Biochemist: The target is large ribosomal subunit protein bL25 from Actinobacillus pleuropneumoniae serotype 3: MSFKFEAEVRSAQGKGASRRLRHNGQVPAIIYGGNAEPVSIILDHDKVNNAQAHDAFYNEVLTIVVAGKEEQVKVQAIQRHPTKPKLVHLDFKRA

The starting binder is an antibody Fv: VH: QVQLVQSGAEVKKPGASVKVSCKASGYTDDVTFINWVRQAPRQGLEWMGMIAEELDDTRYAQKFKDRVTMTRDTSTSTVYMELSSLRSEDTAVYYCARSTSNLLSSDNLKYWGQGTLVTVSS VL: DIVMTQTPLSLSVTPGQPASISCRSSESLVRYGEYNLLYWYLHKPGQPPQLLIYLASNRASGVPDRFSGSGSGTDFTLKISRVEAEDVGVYYCMQRLLFPYTFGGGTKVEIK

The two are predicted to dock like this:
């Protein structure tokens, strides 16, 4: 199973920005590692949430497309909502 | 708002180590990193490395990798840079500077500590 | 490592006259198709570096509008439309595309 996600570079900042992203069906994430600059991104929540239900999501290298550029990453951490089936934040490390 | 406060000046002998602290304050919603940049007398700015404040991500410039160690204490929001086997060429002002993972942020590498003079002399 | 080359090494300017500083990188600094990861700093004696321009062309908060940045890819320019006494110091460009982050060699700006 091959996972590929479209992402945007995060522009929103300040108090409540992450909460507003989640209300709009998005989830914040970070790509870090390798020799390139870490980057905060925005993903479609439902696409990532559906994908993370598969073991392959955690075990395989994923592709995240950021403004047309492919990033090869692995999931390092997921922050989940304590009571709802929603993702709060994801950490991706460059493979 | 964002403030970085560094430990005071140090005088060391060749062969010793120095450990400089950088305490960060101020709220941010972004993932943050503390960068260390130095300037020796009559020299330019030189990046030494960085450590993530809340991720397991530490990077050293190749020039320093065998002599520098960066650590953090999340309970005090403090980062440390330790440089060992000091030489006279390590005499410099050492700055910490905060970066964020938000590439578009105007706050990225905007806030710097006041600088710490380290003097290495016989 | 990405090499950053600044010209000129020093610049002596009559007050009120323009100044222009060039920065060339050994590799393109473009990330994600459009973001130039190039920063400009002013370093005055006894102070930490002051961020002037981020992402090649955006003025940092509190920086006077006489400062402007331009360029893309490998060629970047910092312009000061009318140099004032407070603008004296050493100007550095810096790239953050790849580790290690690297600075240009600096351009010292003085008043005639």
């Amino acid at each position: 199973m091959s996972f590929k996600f479209e992402a945007e570079v995060r522009s929103a900042q300040g108090k409540g920005a992450s909460r507003r992203l989640r209300h709009n069906g998005q989830v914040p994430a970070i790509i870090y590692g390798g020799n390139a600059e870490p980057v905060s991104i925005i993903l479609d929540h439902d696409k990532v949430n559906n994908a993370q239900a598969h073991d392959a999501f955690y075990n395989e290298v994923l592709t995240i497309v950021v403004a047309g550029k492919e990033e090869q990453v692995k999931v390092q951490a997921i922050q989940r909502h304590p009571t709802k089936p929603k993702l709060v934040h994801l950490d991706f490390k460059r493979a | 708002q964002v403030q970085l406060v560094q430990s005071g000046a140090e005088v060391k002998k060749p062969g010793a180590s120095v450990k400089v602290s950088c305490k960060a304050s101020g709220y941010t919603d972004d993932v943050t990193f503390i960068n260390w940049v130095r300037q020796a007398p009559r020299q330019g700015l030189e990046w030494m490395g960085m450590i993530a404040e809340e991720l397991d991500d530490t990077r050293y410039a190749q020039k320093f990798k065998d002599r520098v160690t960066m650590t953090r204490d999340t309970s005090t929001s403090t980062v440390y840079m330790e440089l060992s086997s000091l030489r006279s060429e390590d005499t410099a002002v050492y700055y910490c500077a905060r970066s964020t993972s938000n590439l578009l942020s105007s706050d990225n590498l905007k806030y710097w500590g006041q600088g710490t003079l380290v003097t290495v002399s016989s | 490592d990405i090499v950053m080359t600044q010209t000129p090494l020093s610049l002596s300017v009559t007050p009120g006259q323009p100044a222009s500083i060039s920065c060339r990188s050994s590799e393109s600094l473009v990330r994600y198709g459009e973001y130039n990861l190039l920063y400009w700093y002013l370093h005055k004696p006894g102070q930490p570096p002051q961020l002037l321009i981020y992402l090649a062309s955006n003025r940092a908060s509190g920086v006077p509008d006489r400062f402007s940045g331009s360029g893309s890819g490998t060629d970047f320019t910092l312009k000061i439309s009318r140099v004032e006494a407070e603008d004296v110091g050493v100007y550095y460009c810096m790239q953050r595309l790849l580790f290690p982050y690297t600075f240009g060699g600096g351009t010292k700006v003085e008043i005639k």

Where do they meet?

Structural biologist: All structures and binding outcomes here are computed predictions, not measurements. Numbering is sequential along each chain; H: and L: mark the binder's heavy and light chains, and target residues have no prefix. CDR-H3 lies against strand residues Val9, Ile30, Val39 and Ser40. CDR-H1 reaches Arg10 and Ser18, CDR-H2 covers Tyr32, CDR-L3 follows the loop from Asn35 to Pro38, and CDR-L1 extends to Glu71.

Biochemist: With H:S101L and H:N102V, is predicted binding stronger or weaker?

Structural biologist: Much weaker. In CDR-H3, leucine keeps the backbone pairing with Ser40 and touches Pro38, but cannot make serine's side-chain hydrogen bond. Valine rests on Gln13 instead of bonding to the Ala12 backbone. H:Asp29 also loses its Arg10 salt bridge. Neither mutation is kept.

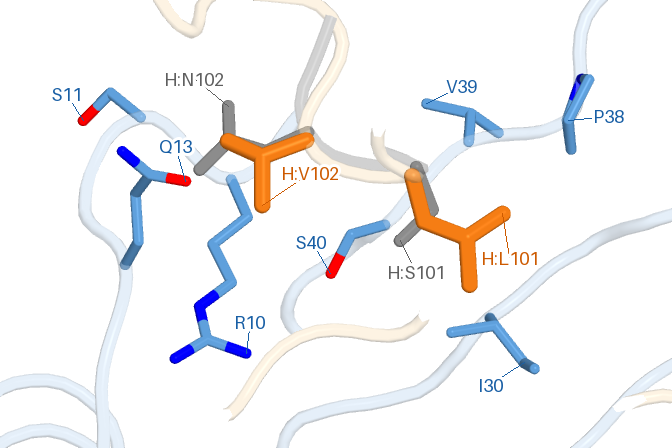
H:S101L and H:N102V near Gln13, Ile30 and Ser40, with old side chains gray, new ones orange and target residues blue. Throughout, dashed lines are the polar contacts of just the one model drawn; the text follows the consensus of the predictions, so the two can differ.

Biochemist: If the working design acquires H:D29N and L:L98H, which way would binding move?

Structural biologist: Downward, by prediction. Neutral asparagine in CDR-H1 gives up the Arg10 salt bridge and Ser18 hydrogen bond, suggesting that the charge matters. But histidine in CDR-L3 also loses leucine's contact with Ala36, so either could be responsible.

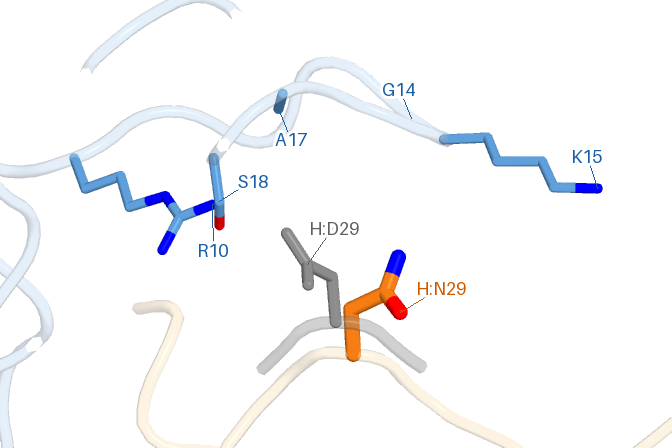
H:D29N with Arg10, Gly14, Lys15 and Ser18.

Biochemist: Up, down or flat: how do H:L55I and H:S101H affect modelled binding?

Structural biologist: Sharply down. Isoleucine in CDR-H2 still meets Tyr32. Histidine lies against Ile30 and Ser40, keeping the backbone pairing but losing serine's other hydrogen bonding, while H:Asp29 releases Arg10 and Ser18. I suspect a bulky residue at H:101 disturbs how neighbouring loops sit.

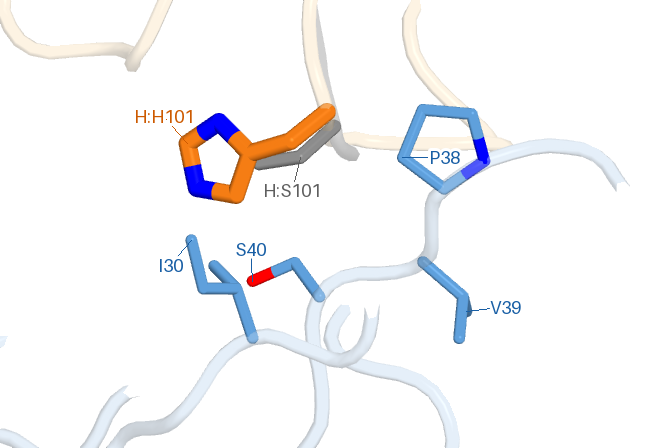
H:S101H with Ile30, Pro38 and Ser40.

Biochemist: Does the variant with H:L55I and H:N102S hold the target more tightly?

Structural biologist: Seemingly not; its predicted grip loosens. The Tyr32 contact survives, but serine touches Gln13 in place of asparagine's bond to Ala12, perhaps being too short to reach. L:Tyr35 also comes off Val9.

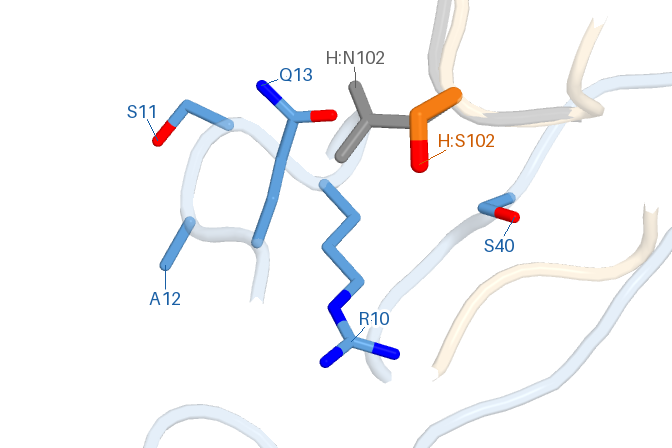
H:N102S with Ala12 and Gln13.

Biochemist: Does H:L55I with H:N102D improve binding?

Structural biologist: No, predicted binding is worse. Isoleucine again stays on Tyr32. Aspartate has asparagine's shape but lacks its hydrogen-bond donor, and here it only grazes Ala12 and its neighbours. Arg10 switches from H:Asp29 to H:Asp30.

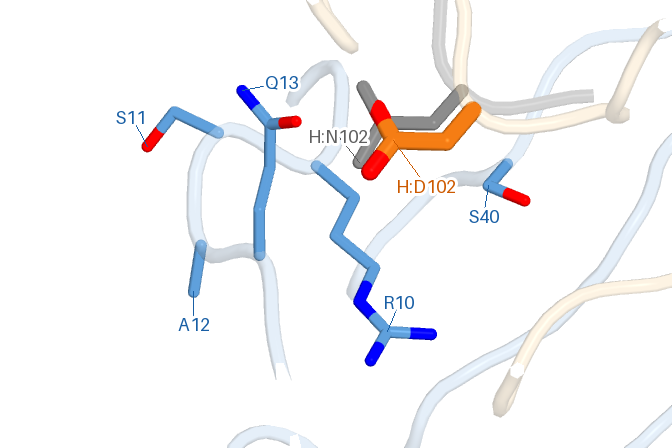
H:N102D with Arg10, Ala12 and Gln13.

Biochemist: Tell me plainly whether H:D56I with H:L103H helps or harms.

Structural biologist: It harms computed binding. H:56 hardly reaches Tyr32 with either side chain. Histidine keeps leucine's contacts with Glu37 and Val39 and adds hydrogen bonds to Glu37 and the Pro38 backbone, so the contacts don't explain the decline. The working design is still the starting one.

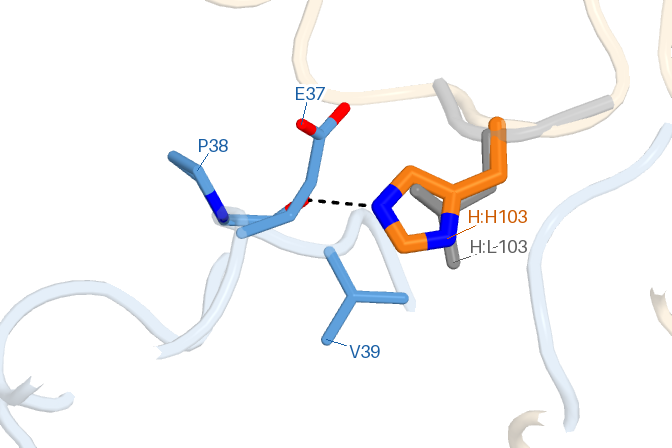
H:L103H with Glu37, Pro38 and Val39.

Biochemist: Pick the word for H:S101A with L:R96K: stronger or weaker?

Structural biologist: Stronger, in the prediction, and both enter the working design. Alanine sacrifices the hydroxyl but keeps Ile30 and the Ser40 backbone pairing, and adds Pro38. Lysine in CDR-L3 preserves the Glu37 salt bridge and also packs against that residue. H:Asp30 gains a salt bridge to Arg10, and H:Asp29 bonds to the backbone of Ala17 and Ser18. A methyl group plausibly suits this tight, nonpolar spot, though the credit can't be separated.

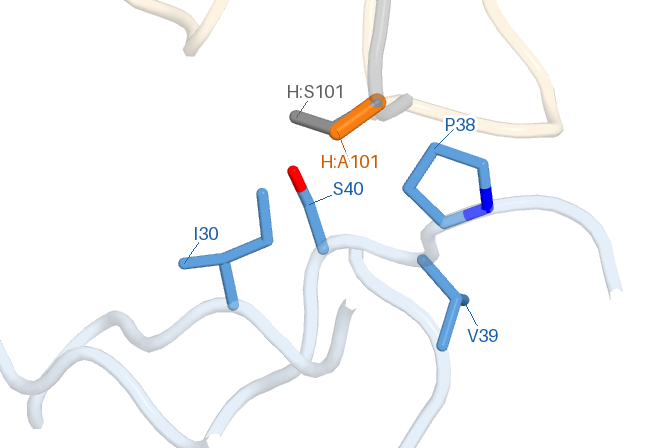
H:S101A with Ile30, Pro38, Val39 and Ser40.

Biochemist: Suppose the working design takes H:D29L and H:A101R. Where does binding go?

Structural biologist: Far downward, as modelled. No reliable arrangement of the complex emerges, so the new contacts are unknown. Presumably leucine cannot replace aspartate's polar links to Arg10 and Ser18, and arginine is too large for alanine's place beside Ile30 and Pro38.

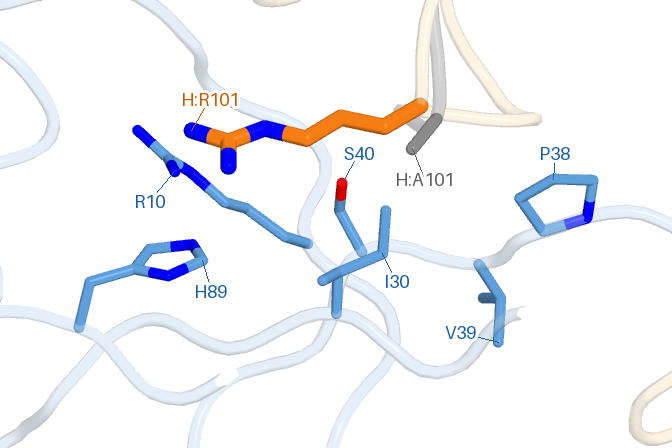
H:A101R with Arg10, Ile30, Pro38 and Ser40.

Biochemist: H:D30L with H:N102D: up, down or flat?

Structural biologist: Predicted binding goes down. Leucine trades the Arg10 salt bridge and a Ser40 hydrogen bond for contact with Ala12. H:Asp102 retains the Ala12 hydrogen bond this time, but H:Ser105 loses Gln13. The missing polar contacts may be the cost.

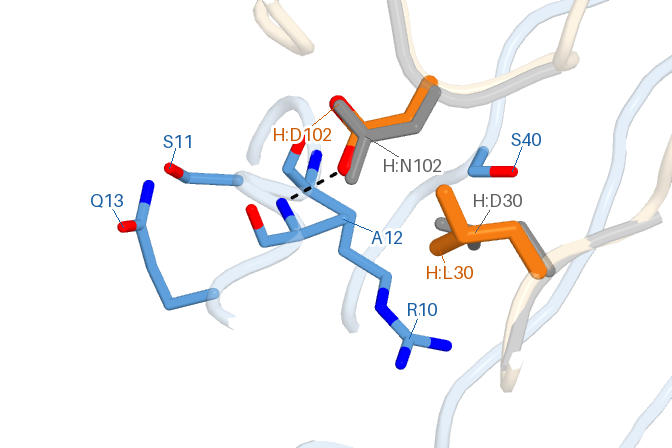
H:N102D and H:D30L with Arg10, Ala12 and Ser40.

Biochemist: Do H:A101S and L:R31Q give a tighter hold?

Structural biologist: Seemingly not; the modelled grip stays similar, and neither is kept. Serine recovers its extra hydrogen bonding to Ser40 but leaves Pro38. In CDR-L1, glutamine bonds to Lys69, giving up both the Glu71 salt bridge and a like-charge approach to Arg94. Gains and losses may cancel.

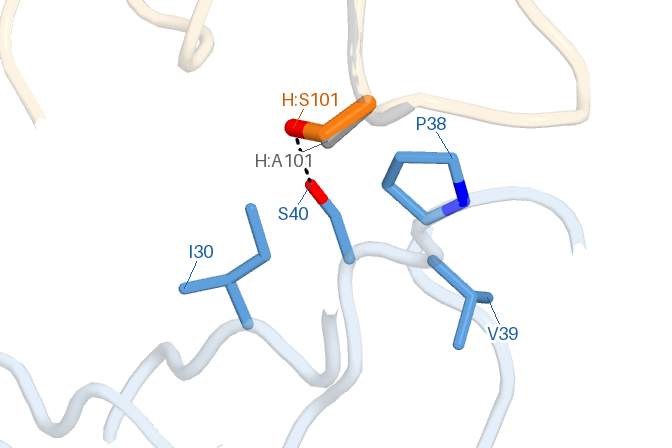
H:A101S with Ile30, Pro38 and Ser40.

Biochemist: Do H:R59Y and L:F99H improve binding?

Structural biologist: No, they are predicted to worsen it. Tyrosine in CDR-H2 bonds to the backbone of Gly33 rather than Gly34. Histidine holds Asn35 but loses phenylalanine's packing against Ala36 and Pro38. The salt bridge from H:Asp30 to Arg10 goes too, so several losses could contribute.

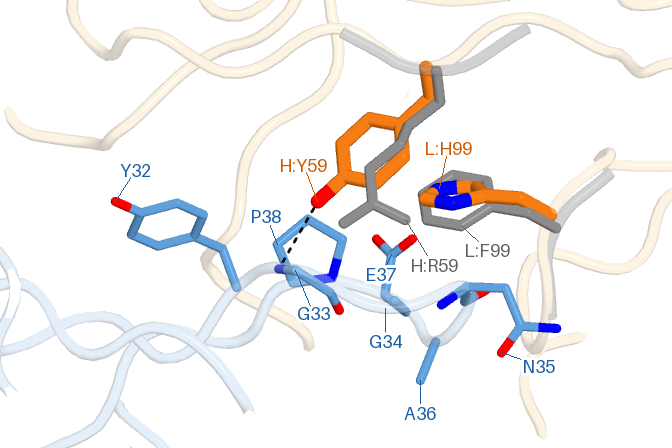
L:F99H and H:R59Y with Gly33, Gly34, Asn35 and Pro38.

Biochemist: Does H:L55I with L:L97V help or harm?

Structural biologist: It helps predicted binding slightly, and both join the working design. Isoleucine keeps Tyr32 but drops a contact with Ile30. Valine pairs with Glu37 through the backbone, just as leucine does. Nothing in these contacts accounts for the gain.

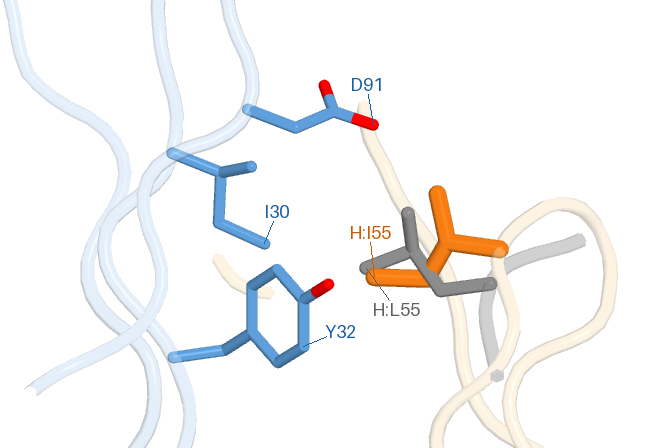
H:L55I with Ile30, Tyr32 and Asp91.

Biochemist: Stronger or weaker with H:N102D and L:L37A?

Structural biologist: Much weaker, by prediction. Aspartate exchanges the Ala12 bond for an Arg10 salt bridge and hydrogen bonds to Gln13 and Ser40. Alanine in CDR-L1 loses leucine's faint contact with Glu37. Meanwhile H:Leu103 shifts from Glu37 and Val39 to Val9, which H:Leu104 leaves. The new polar contacts may come at the expense of CDR-H3's hydrophobic fit.

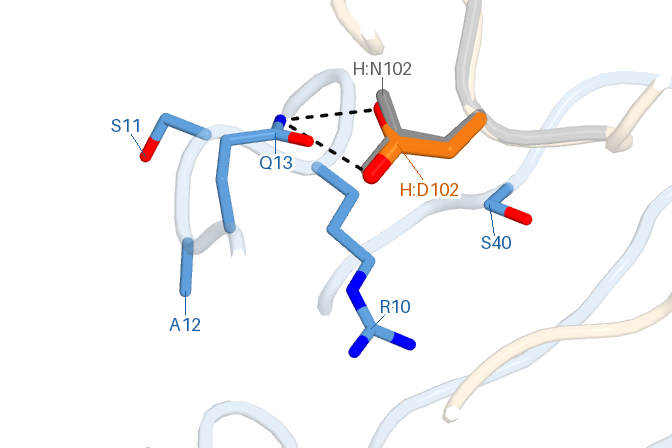
H:N102D with Arg10, Gln13 and Ser40.

Biochemist: Which direction would H:D30Y and H:F33I take the working design?

Structural biologist: Steeply downward in expected binding. Tyrosine abandons Arg10 and Ser40 for Gln79, His89 and Asp91, while isoleucine keeps phenylalanine's Pro38 contact. H:Asp29 loses Arg10 as well, which suggests the new contacts cannot replace CDR-H1's charge pairing.

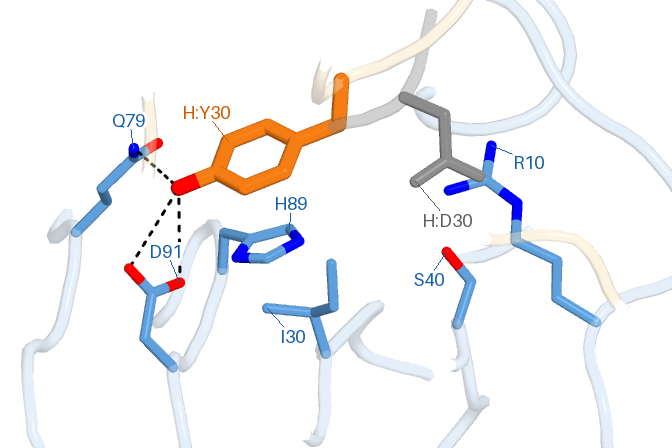
H:D30Y with Arg10, Gln79, His89 and Asp91.

Biochemist: Up, down or flat for L:K96N with L:F99T?

Structural biologist: Flat, as computed, so neither is kept. Asparagine loses the Glu37 salt bridge; threonine keeps the Asn35 backbone pairing without the aromatic packing. New hydrogen bonds from H:Asp57 and H:Arg59 to that target loop's backbone may compensate.

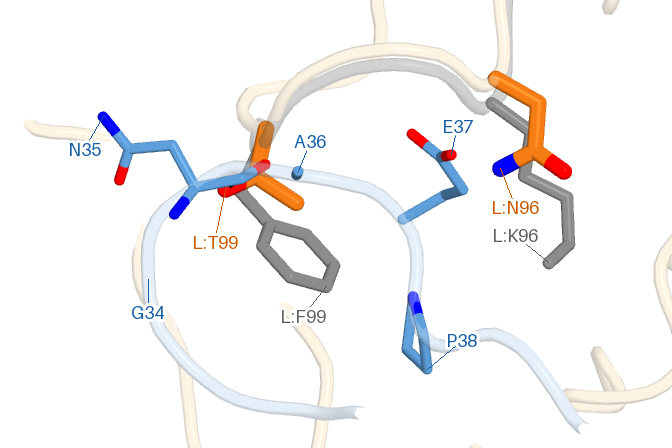
L:F99T and L:K96N with Asn35, Glu37 and Pro38.

Biochemist: Does the variant with H:D29S and H:A101S hold on more tightly?

Structural biologist: Apparently not; the predicted hold loosens. H:Ser29 contacts Gly14 and Lys15 instead of Arg10, Ala17 and Ser18. H:Ser101 again trades Pro38 for hydrogen bonding to Ser40. Since that trade is tolerated alongside L:R31Q, losing the aspartate is the likelier cause.

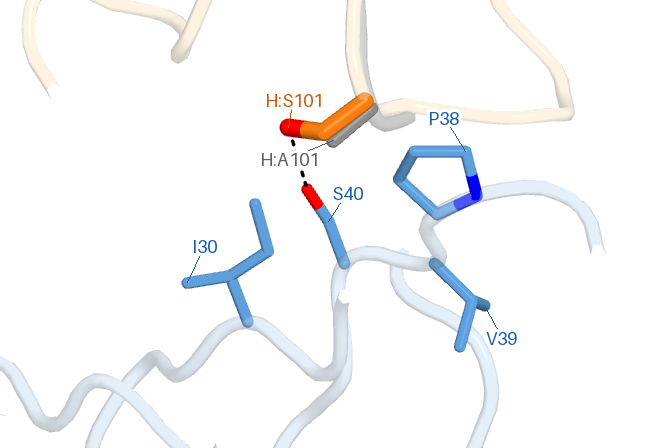
H:A101S with Ile30, Pro38, Val39 and Ser40.

Biochemist: Do L:R31M and L:E34L improve binding?

Structural biologist: Yes, slightly, in the prediction, and both are kept. By this step, neither charged CDR-L1 residue has a stable target contact. Methionine settles against Glu37, while leucine just brushes Ala67. H:Leu103 gains packing with Val9, and L:Tyr32 with Glu71. Exchanging unpaired charges for modest packing may explain the gain.

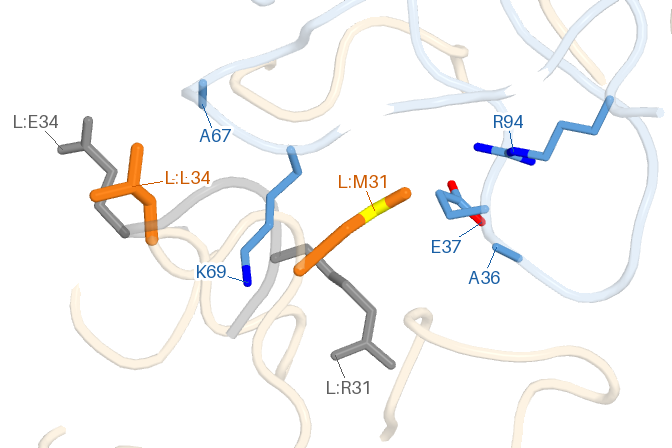
L:R31M and L:E34L with Glu37, Ala67 and Arg94.

Biochemist: Which design comes out best overall?

Structural biologist: The one carrying H:L55I, H:S101A, L:R31M, L:E34L, L:R96K and L:L97V. It is predicted to bind far better than the start, with a confidently modelled interface: VH: QVQLVQSGAEVKKPGASVKVSCKASGYTDDVTFINWVRQAPRQGLEWMGMIAEEIDDTRYAQKFKDRVTMTRDTSTSTVYMELSSLRSEDTAVYYCARSTANLLSSDNLKYWGQGTLVTVSS VL: DIVMTQTPLSLSVTPGQPASISCRSSESLVMYGLYNLLYWYLHKPGQPPQLLIYLASNRASGVPDRFSGSGSGTDFTLKISRVEAEDVGVYYCMQKVLFPYTFGGGTKVEIK

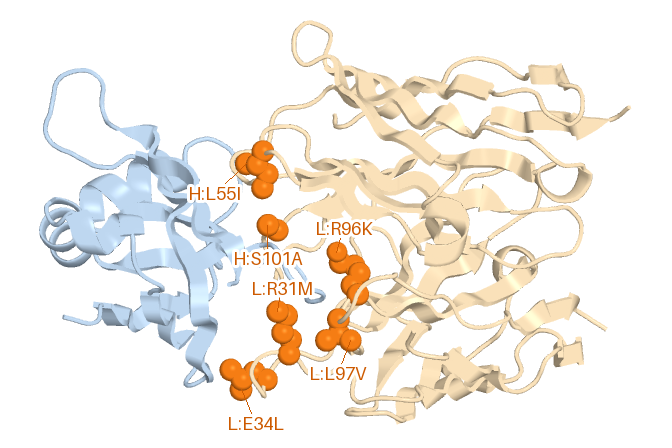
The final complex, with the target pale blue, the binder pale orange and side chains that differ from the start as orange spheres.

Biochemist: So what does this target want from a binder?

Structural biologist: The mutations all come in pairs, so single-position preferences are inferences. The predictions favor aspartates at H:29 and H:30 facing Arg10, a small residue at H:101 pairing with the Ser40 backbone, and asparagine at H:102 bonding to Ala12. H:Leu103, H:Leu104 and L:Tyr32 cover the hydrophobic patch around Val9 and Val39, and an aliphatic residue at H:55 meets Tyr32.

In the light chain, they favor keeping the backbone pairing of L:97 with Glu37 and L:99 with Asn35. L:Lys96 and L:Phe99 serve well, though they can be replaced together at little predicted cost, and nonpolar residues at L:31 and L:34 are mildly preferred. The predictions argue against bulk at H:101, replacing H:Asn102, removing either aspartate facing Arg10, and assuming that added hydrogen bonds make a better design.